The target is an addiction module toxin of the RelE/StbE family from Actinomycetes. Its sequence, which may cover a single domain, is: MTYRVEFSPSASRQFRKLDGSARRRIQGAIELLQGEPRPSGAKKLVGGDGEWRVRTGDYRIIYEIHDDVLLVLVLAVGHRREIYQRL

The starting design is a helical minibinder of 73 residues: ESILDLFLSMGASSSYGSRRDEVLEFFRRNFGIELSEADADEIVRRGLAARSEREYRRFFRFVLRVIRRARRQ

Predicted complex (target, then binder):
């Protein structure tokens, strides 16, 4: 099963601001989400609207899962120290 | 081609008819769905009205609702 990945406007801006190595690392993590949107290291965020988080190095990806249409919506990407300030 | 790209392209289009055609083509190409003109018009209307992240999220959810409906038929 392969999920389509979409970015929100804010996640798209955050992704474009990353340096090349960070973008490659985050893109690799996103590609894994397409095959398995709930990997063993993923955490469902408490108190939200069913948002999930994965980690890749010092970076985090916040996203929603829409199983019925096989789609992941990326809501935020960024360095662990910065990502919570933007939520 | 992404839903976000479709949304952004509607803001750049020069005419309403061009926007509707772009929505029809997008759904055919990306989801294999032949939208009604009414659904395409509603997607254009909602996309043009969306100005914030929250409003984009509402637009996005409407697009998903259209996909779900089309796949039940």
């Amino acid at each position: 099963m392969t999920y389509r990945v979409e970015f929100s406007p804010s996640a798209s801006r955050q992704f474009r601001k990353l340096d090349g190595s960070a973008r490659r690392r985050i893109q690799g993590a996103i590609e894994l989400l397409q095959g398995e949107p709930r990997p063993s290291g993923a955490k469902k965020l408490v108190g939200g609207d069913g948002e999930w988080r994965v980690r890749t190095g010092d970076y985090r990806i916040i996203y929603e899962i829409h199983d019925d249409v096989l789609l992941v919506l990326v809501l935020a990407v960024g360095h662990r120290r910065e990502i919570y300030q933007r939520l | 081609e992404s839903i976000l790209d479709l949304f952004l392209s509607m803001g750049a289009s020069s005419s309403y008819g061009s926007r509707r055609d772009e929505v029809l083509e997008f759904f055919r190409r990306n989801f294999g769905i032949e939208l009604s003109e009414a659904d395409a018009d509603e997607i254009v209307r909602r996309g043009l009205a969306a100005r914030s992240e929250r409003e984009y999220r509402r637009f996005f959810r409407f697009v998903l609702r259209v996909i779900r409906r089309a796949r039940r038929q």

The site spans strands carrying the target's Arg4, Glu6, Phe7, Glu64, His66, Leu71, Leu73 and Leu75. Beside them lie loop residues such as Ser8, Asp68 and Val69, and a helix bearing Pro9 and Ser10. The binder meets this surface mainly through its N-terminus and helix 4. None of these binders has been made or assayed, so all structures and binding effects are predictions. Each mutant is built on and compared with the current lead, initially the starting design.

Consider E37D with E53D. The pair leaves predicted binding about the same and is not kept. Binder position 37 has no lasting contact in either form. In helix 4, Glu53 hydrogen bonds to the target's Ser8 and the backbone of Ser10. The shorter aspartate gives up Ser8 and packing on Pro9, but bonds to both side chain and backbone of Ser10 and forms a salt bridge with target Arg86. These exchanges may roughly cancel.

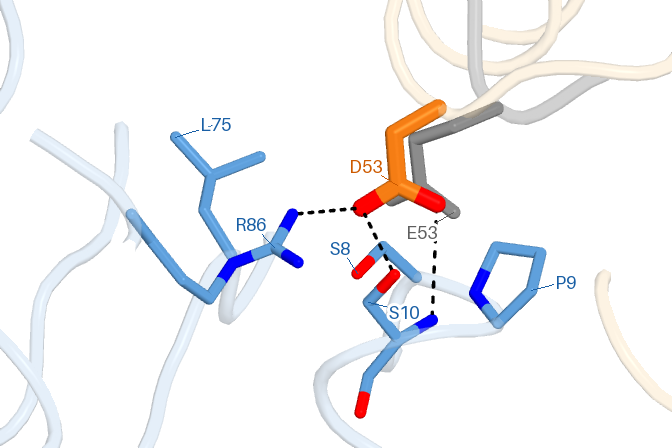
E53D, with the old side chain in gray, the new in orange, and target residues including Ser8, Ser10 and Arg86 in blue. Here and below, any dashes link polar atoms that lie close in one sampled model; the text counts only contacts that most of the models share.

In this binder, F31E with E53N has little effect on modelled binding, and the lead stands. Helix 2 loses the packing of Phe31 on target Arg4, while Asn53 hydrogen bonds to the target's Ser8, Ser10 and Leu75 backbone. This suggests that a neutral polar group can serve at position 53.

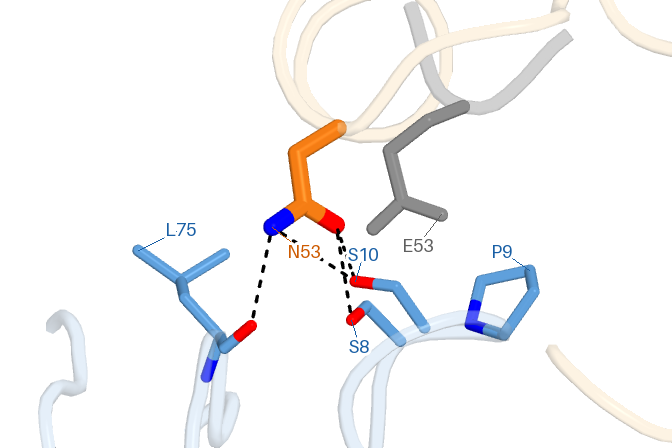
E53N beside target Ser8, Pro9, Ser10 and Leu75.

Predicted affinity for R57F with R71K is severely compromised. The binder's Arg57 forms a salt bridge with target Glu64 and lies against Leu73 and Leu75, whereas its Arg71 only grazes target Val69. Phenylalanine cannot replace that charge pairing, a plausible cause, but the mutant cannot be placed reliably enough to inspect its contacts.

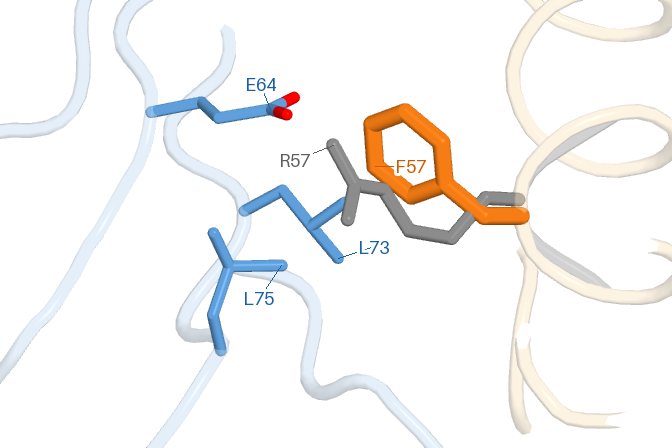
R57F superimposed on the lead's pose, with target Glu64, Leu73 and Leu75.

In our calculations, N30E with E53V is predicted to weaken binding greatly. Glu30 in helix 2 gains a salt bridge to target Arg4, but Val53 loses the hydrogen bonds to the target's Ser8 and Ser10. A nonpolar side chain probably suits these serines poorly, although the two mutations are not separated.

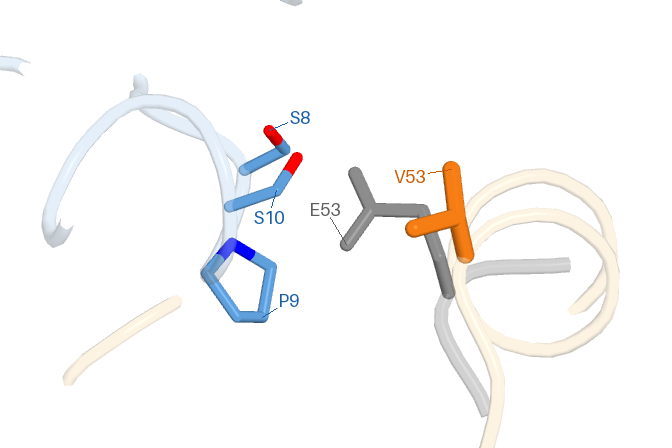
E53V beside target Ser8, Pro9 and Ser10.

In the model, I3V with R61N renders the binder less sticky toward the target. Ile3, in helix 1, rests against target Glu6 and makes a backbone hydrogen bond to it. Valine holds neither contact, and the binder shifts. Position 61 has no stable contact before or after, so the smaller residue at position 3 is the likelier cause.

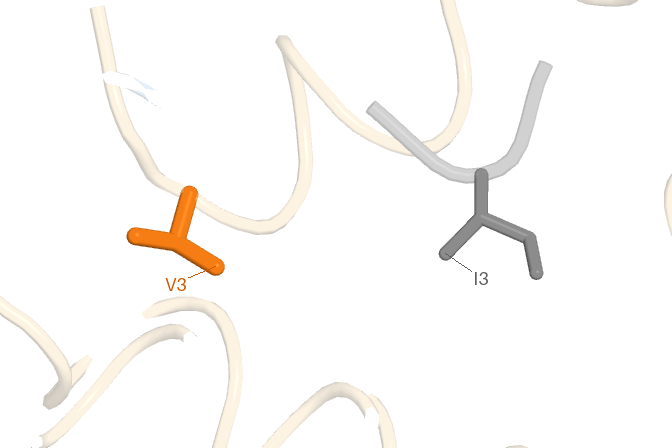
I3V, with the old binder superimposed on the new pose.

Take L4I with Y56F. This mutant is expected to hurt binding badly. Binder residue 4 still touches target Pro9, and the ring at position 56 still covers the target's Ser8 and Pro9, now reaching Leu73 too. A branch point moves and a hydroxyl disappears, but the contacts do not explain the loss.

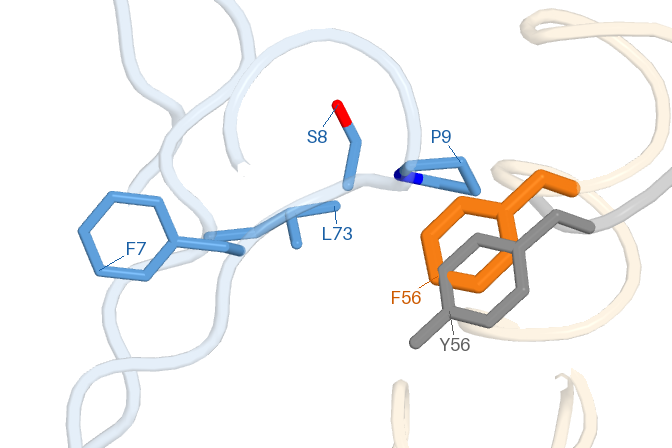
Y56F among target Phe7, Ser8, Pro9 and Leu73.

In this binder, Y56V with R57H sharply reduces predicted binding. Val56 keeps target Pro9 but no longer reaches Ser8. His57 replaces the salt bridge to target Glu64 with a hydrogen bond and loses Leu73, while the binder's Glu53 loses both hydrogen bonds. The shorter side chains may be unable to span this part of the site.

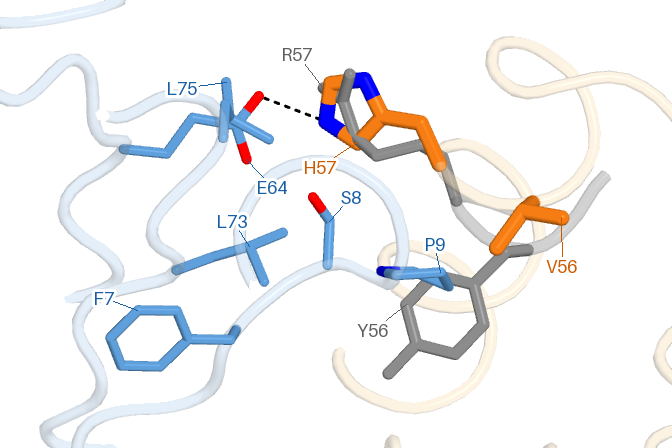
Y56V and R57H with target Ser8, Pro9, Glu64, Leu73 and Leu75.

Computed affinity for L64Y with R71V is greatly diminished. The binder's Leu64 sits against target His66 and Val69, while its Arg71 is peripheral. Tyrosine may be too bulky for that spot, but no trustworthy arrangement of the complex emerges to confirm this.

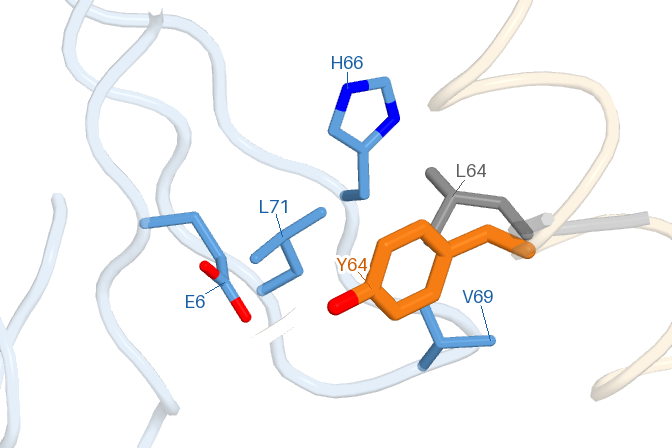
L64Y with target Glu6, His66, Val69 and Leu71.

In our calculations, F7Y with E53D is predicted to strengthen binding, and the mutant becomes the current lead. The binder's Phe7 has no persistent contact, but Tyr7 reaches target Pro9. Asp53 hydrogen bonds to target Ser10. The binder's Leu4 also adds a backbone hydrogen bond to target Glu6 and packing against target Phe7 and Ser8. Since E53D made little difference alongside E37D, tyrosine may be helping to seat helix 1, alone or together with the aspartate.

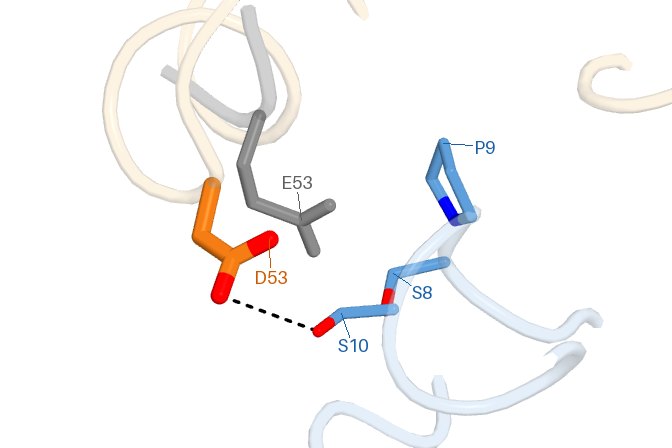
E53D beside target Ser8, Pro9 and Ser10.

In the model, I3L with R61H makes the binder stickier, and both mutations are carried forward. Leu3 retains the backbone hydrogen bond to target Glu6, though not the packing. In the outgoing lead, Arg61 has salt bridges to target Asp49 and Glu64; His61 instead lies against Glu64 and hydrogen bonds to it. The binder's Asn30 and Phe31 also engage target Arg4, while its Tyr7 leaves Pro9. The benefit may come from this broader adjustment of fit.

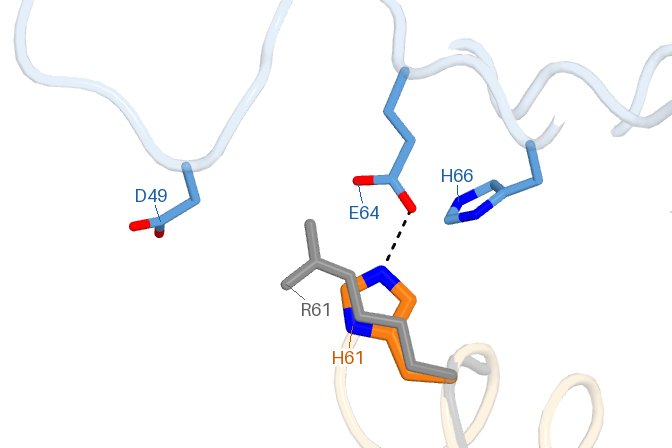
R61H with target Asp49, Glu64 and His66.

Now consider R51H with L64V. The pair helps predicted binding and joins the current lead. Binder position 51, in a loop, has no regular partner in either form. Val64 preserves leucine's contacts with target His66 and Val69. Nearby, the binder's Arg71 gains a hydrogen bond to the Val69 backbone, while its Arg68 loses one to His66. A smaller residue may let the end of helix 4 settle against the target loop.

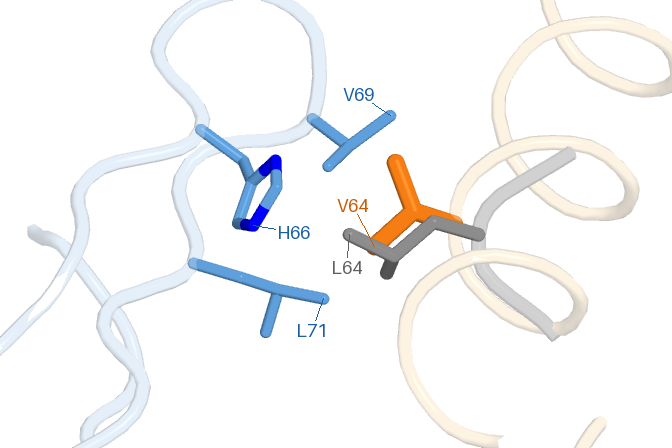
L64V with target His66, Val69 and Leu71.

In this binder, L3A with L4N strongly reduces modelled binding. Ala3 loses the backbone hydrogen bond to target Glu6. Where Leu4 fits against the target's Phe7, Ser8 and Pro9, Asn4 only skims the surface. The binder's Glu1 also loses its backbone bond to target Arg4, suggesting that the leucines help hold the N-terminal backbone in place.

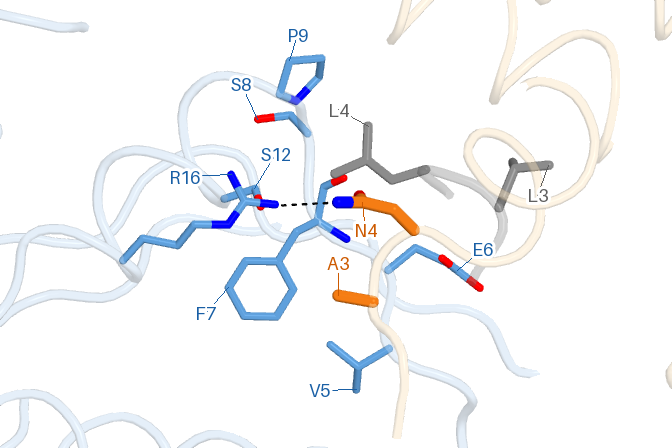
L3A and L4N with target Glu6, Phe7, Ser8 and Pro9.

Predicted affinity for L3A with L4Y is much lower. Neither new residue maintains contact with the target, and the binder moves, withdrawing its Glu1 bond and its Asn30 and Phe31 packing from target Arg4. A large ring at position 4 apparently cannot make up for losing the two leucines.

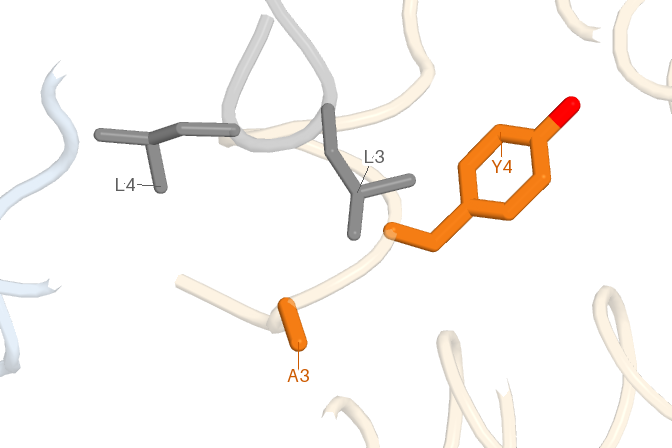
L3A and L4Y, with the old binder superimposed on the new pose.

On the current lead, L4I with Y56F is again predicted to weaken binding, though less severely. Phe56 keeps tyrosine's contacts, but Ile4 touches only target Pro9, losing Phe7 and Ser8. Branching next to the backbone may fit poorly here, yet the pair also fared badly when residue 4 had only Pro9 to contact, so the missing hydroxyl may matter too.

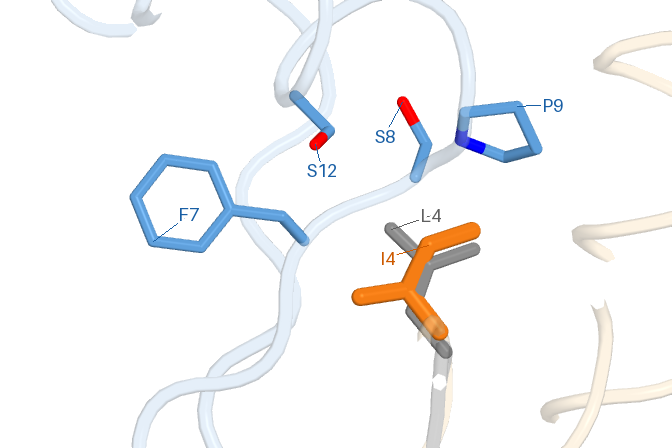
L4I with target Phe7, Ser8, Pro9 and Ser12.

In the model, L3I with R71L leaves the binder about as sticky as before, and the lead is unchanged. Ile3 keeps the backbone bond to target Glu6 and adds packing there. Leu71 of the binder loses the hydrogen bond to target Val69, and Asn30 releases target Arg4. The gains and losses may balance.

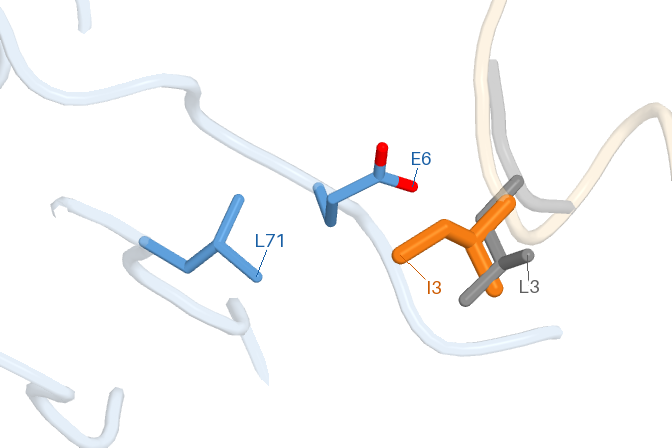
L3I beside target Glu6 and Leu71.

Turn to L3A with I67T. This combination is expected to hurt binding severely. In the lead, Leu3 bonds through its backbone to target Glu6, and Ile67 in helix 4 leans on target Val69. The mutant's placement is too uncertain to assign contacts. The result matches the other alanine mutants at position 3, though polar threonine may also be a poor partner for valine.

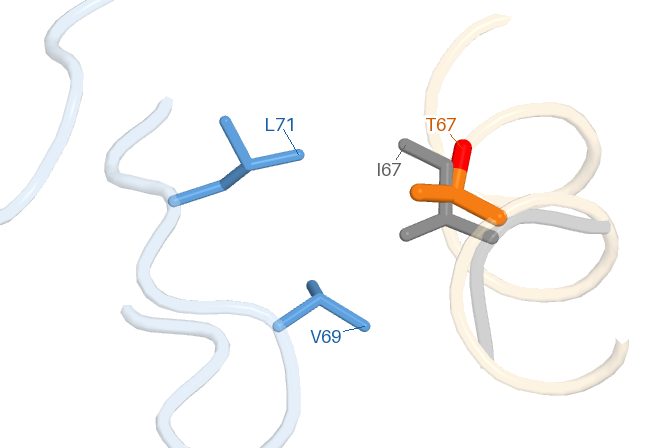
I67T superimposed on the lead's pose, with target Val69 and Leu71.

In this binder, L4R with N30H reduces predicted binding. His30 preserves asparagine's hydrogen bond and packing with target Arg4. The arginine at binder position 4 keeps target Pro9 and bonds to Ser12, but loses Phe7 and Ser8 and approaches the target's Arg16. Lost packing and repulsion between like charges probably outweigh the new bond.

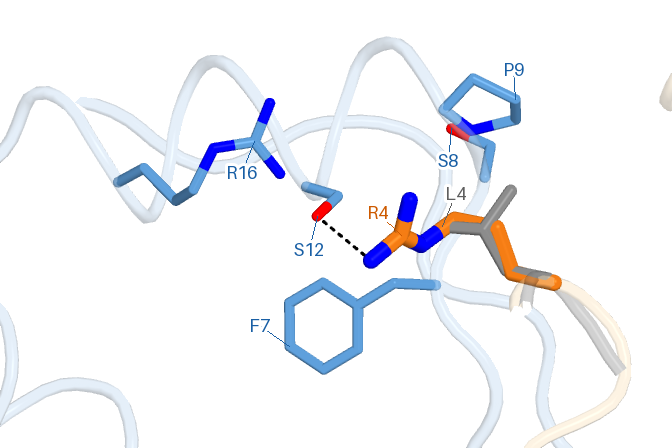
L4R with target Phe7, Ser8, Pro9, Ser12 and Arg16.

The best design overall carries I3L, F7Y, R51H, E53D, R61H and L64V. It is predicted to bind far better than the start, with a confidently modelled interface. Its sequence is: ESLLDLYLSMGASSSYGSRRDEVLEFFRRNFGIELSEADADEIVRRGLAAHSDREYRRFFHFVVRVIRRARRQ

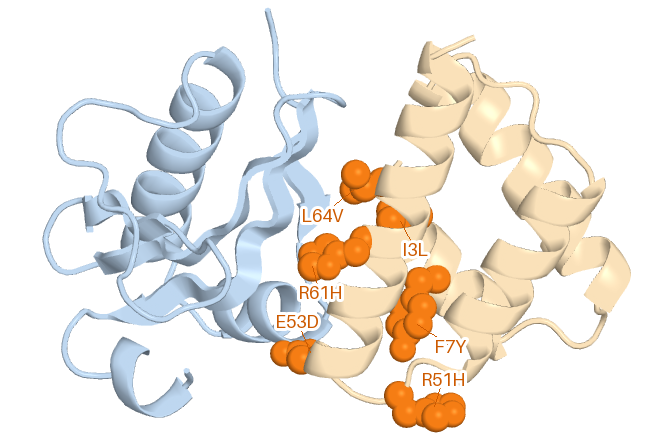
The final complex, with the target in pale blue, the binder in pale orange, and side chains that differ from the start as orange spheres.

The predictions favor a binder anchored in two regions, although paired mutations make each positional preference an inference. At the N-terminus, they favor backbone hydrogen bonds to the target's Arg4 and Glu6, leucine or isoleucine at position 3, and leucine at position 4 against the target's Phe7, Ser8 and Pro9. Tyrosine at position 7 accompanies a gain, though its contact does not persist.

Along helix 4, they favor a hydrogen bonding residue such as aspartate at 53 for target Ser10, tyrosine at 56 over target Ser8 and Pro9, and arginine at 57 with histidine at 61 for target Glu64. The binder's Phe60, never varied, covers target Leu71 and Leu73, while its Val64 and Ile67 supply compact nonpolar partners for target Val69. The changes to avoid, on these predictions, are shrinking position 3, replacing Leu4, Tyr56 or Arg57, and placing a nonpolar residue at 53, a bulky ring at 64 or, less certainly, a polar residue at 67.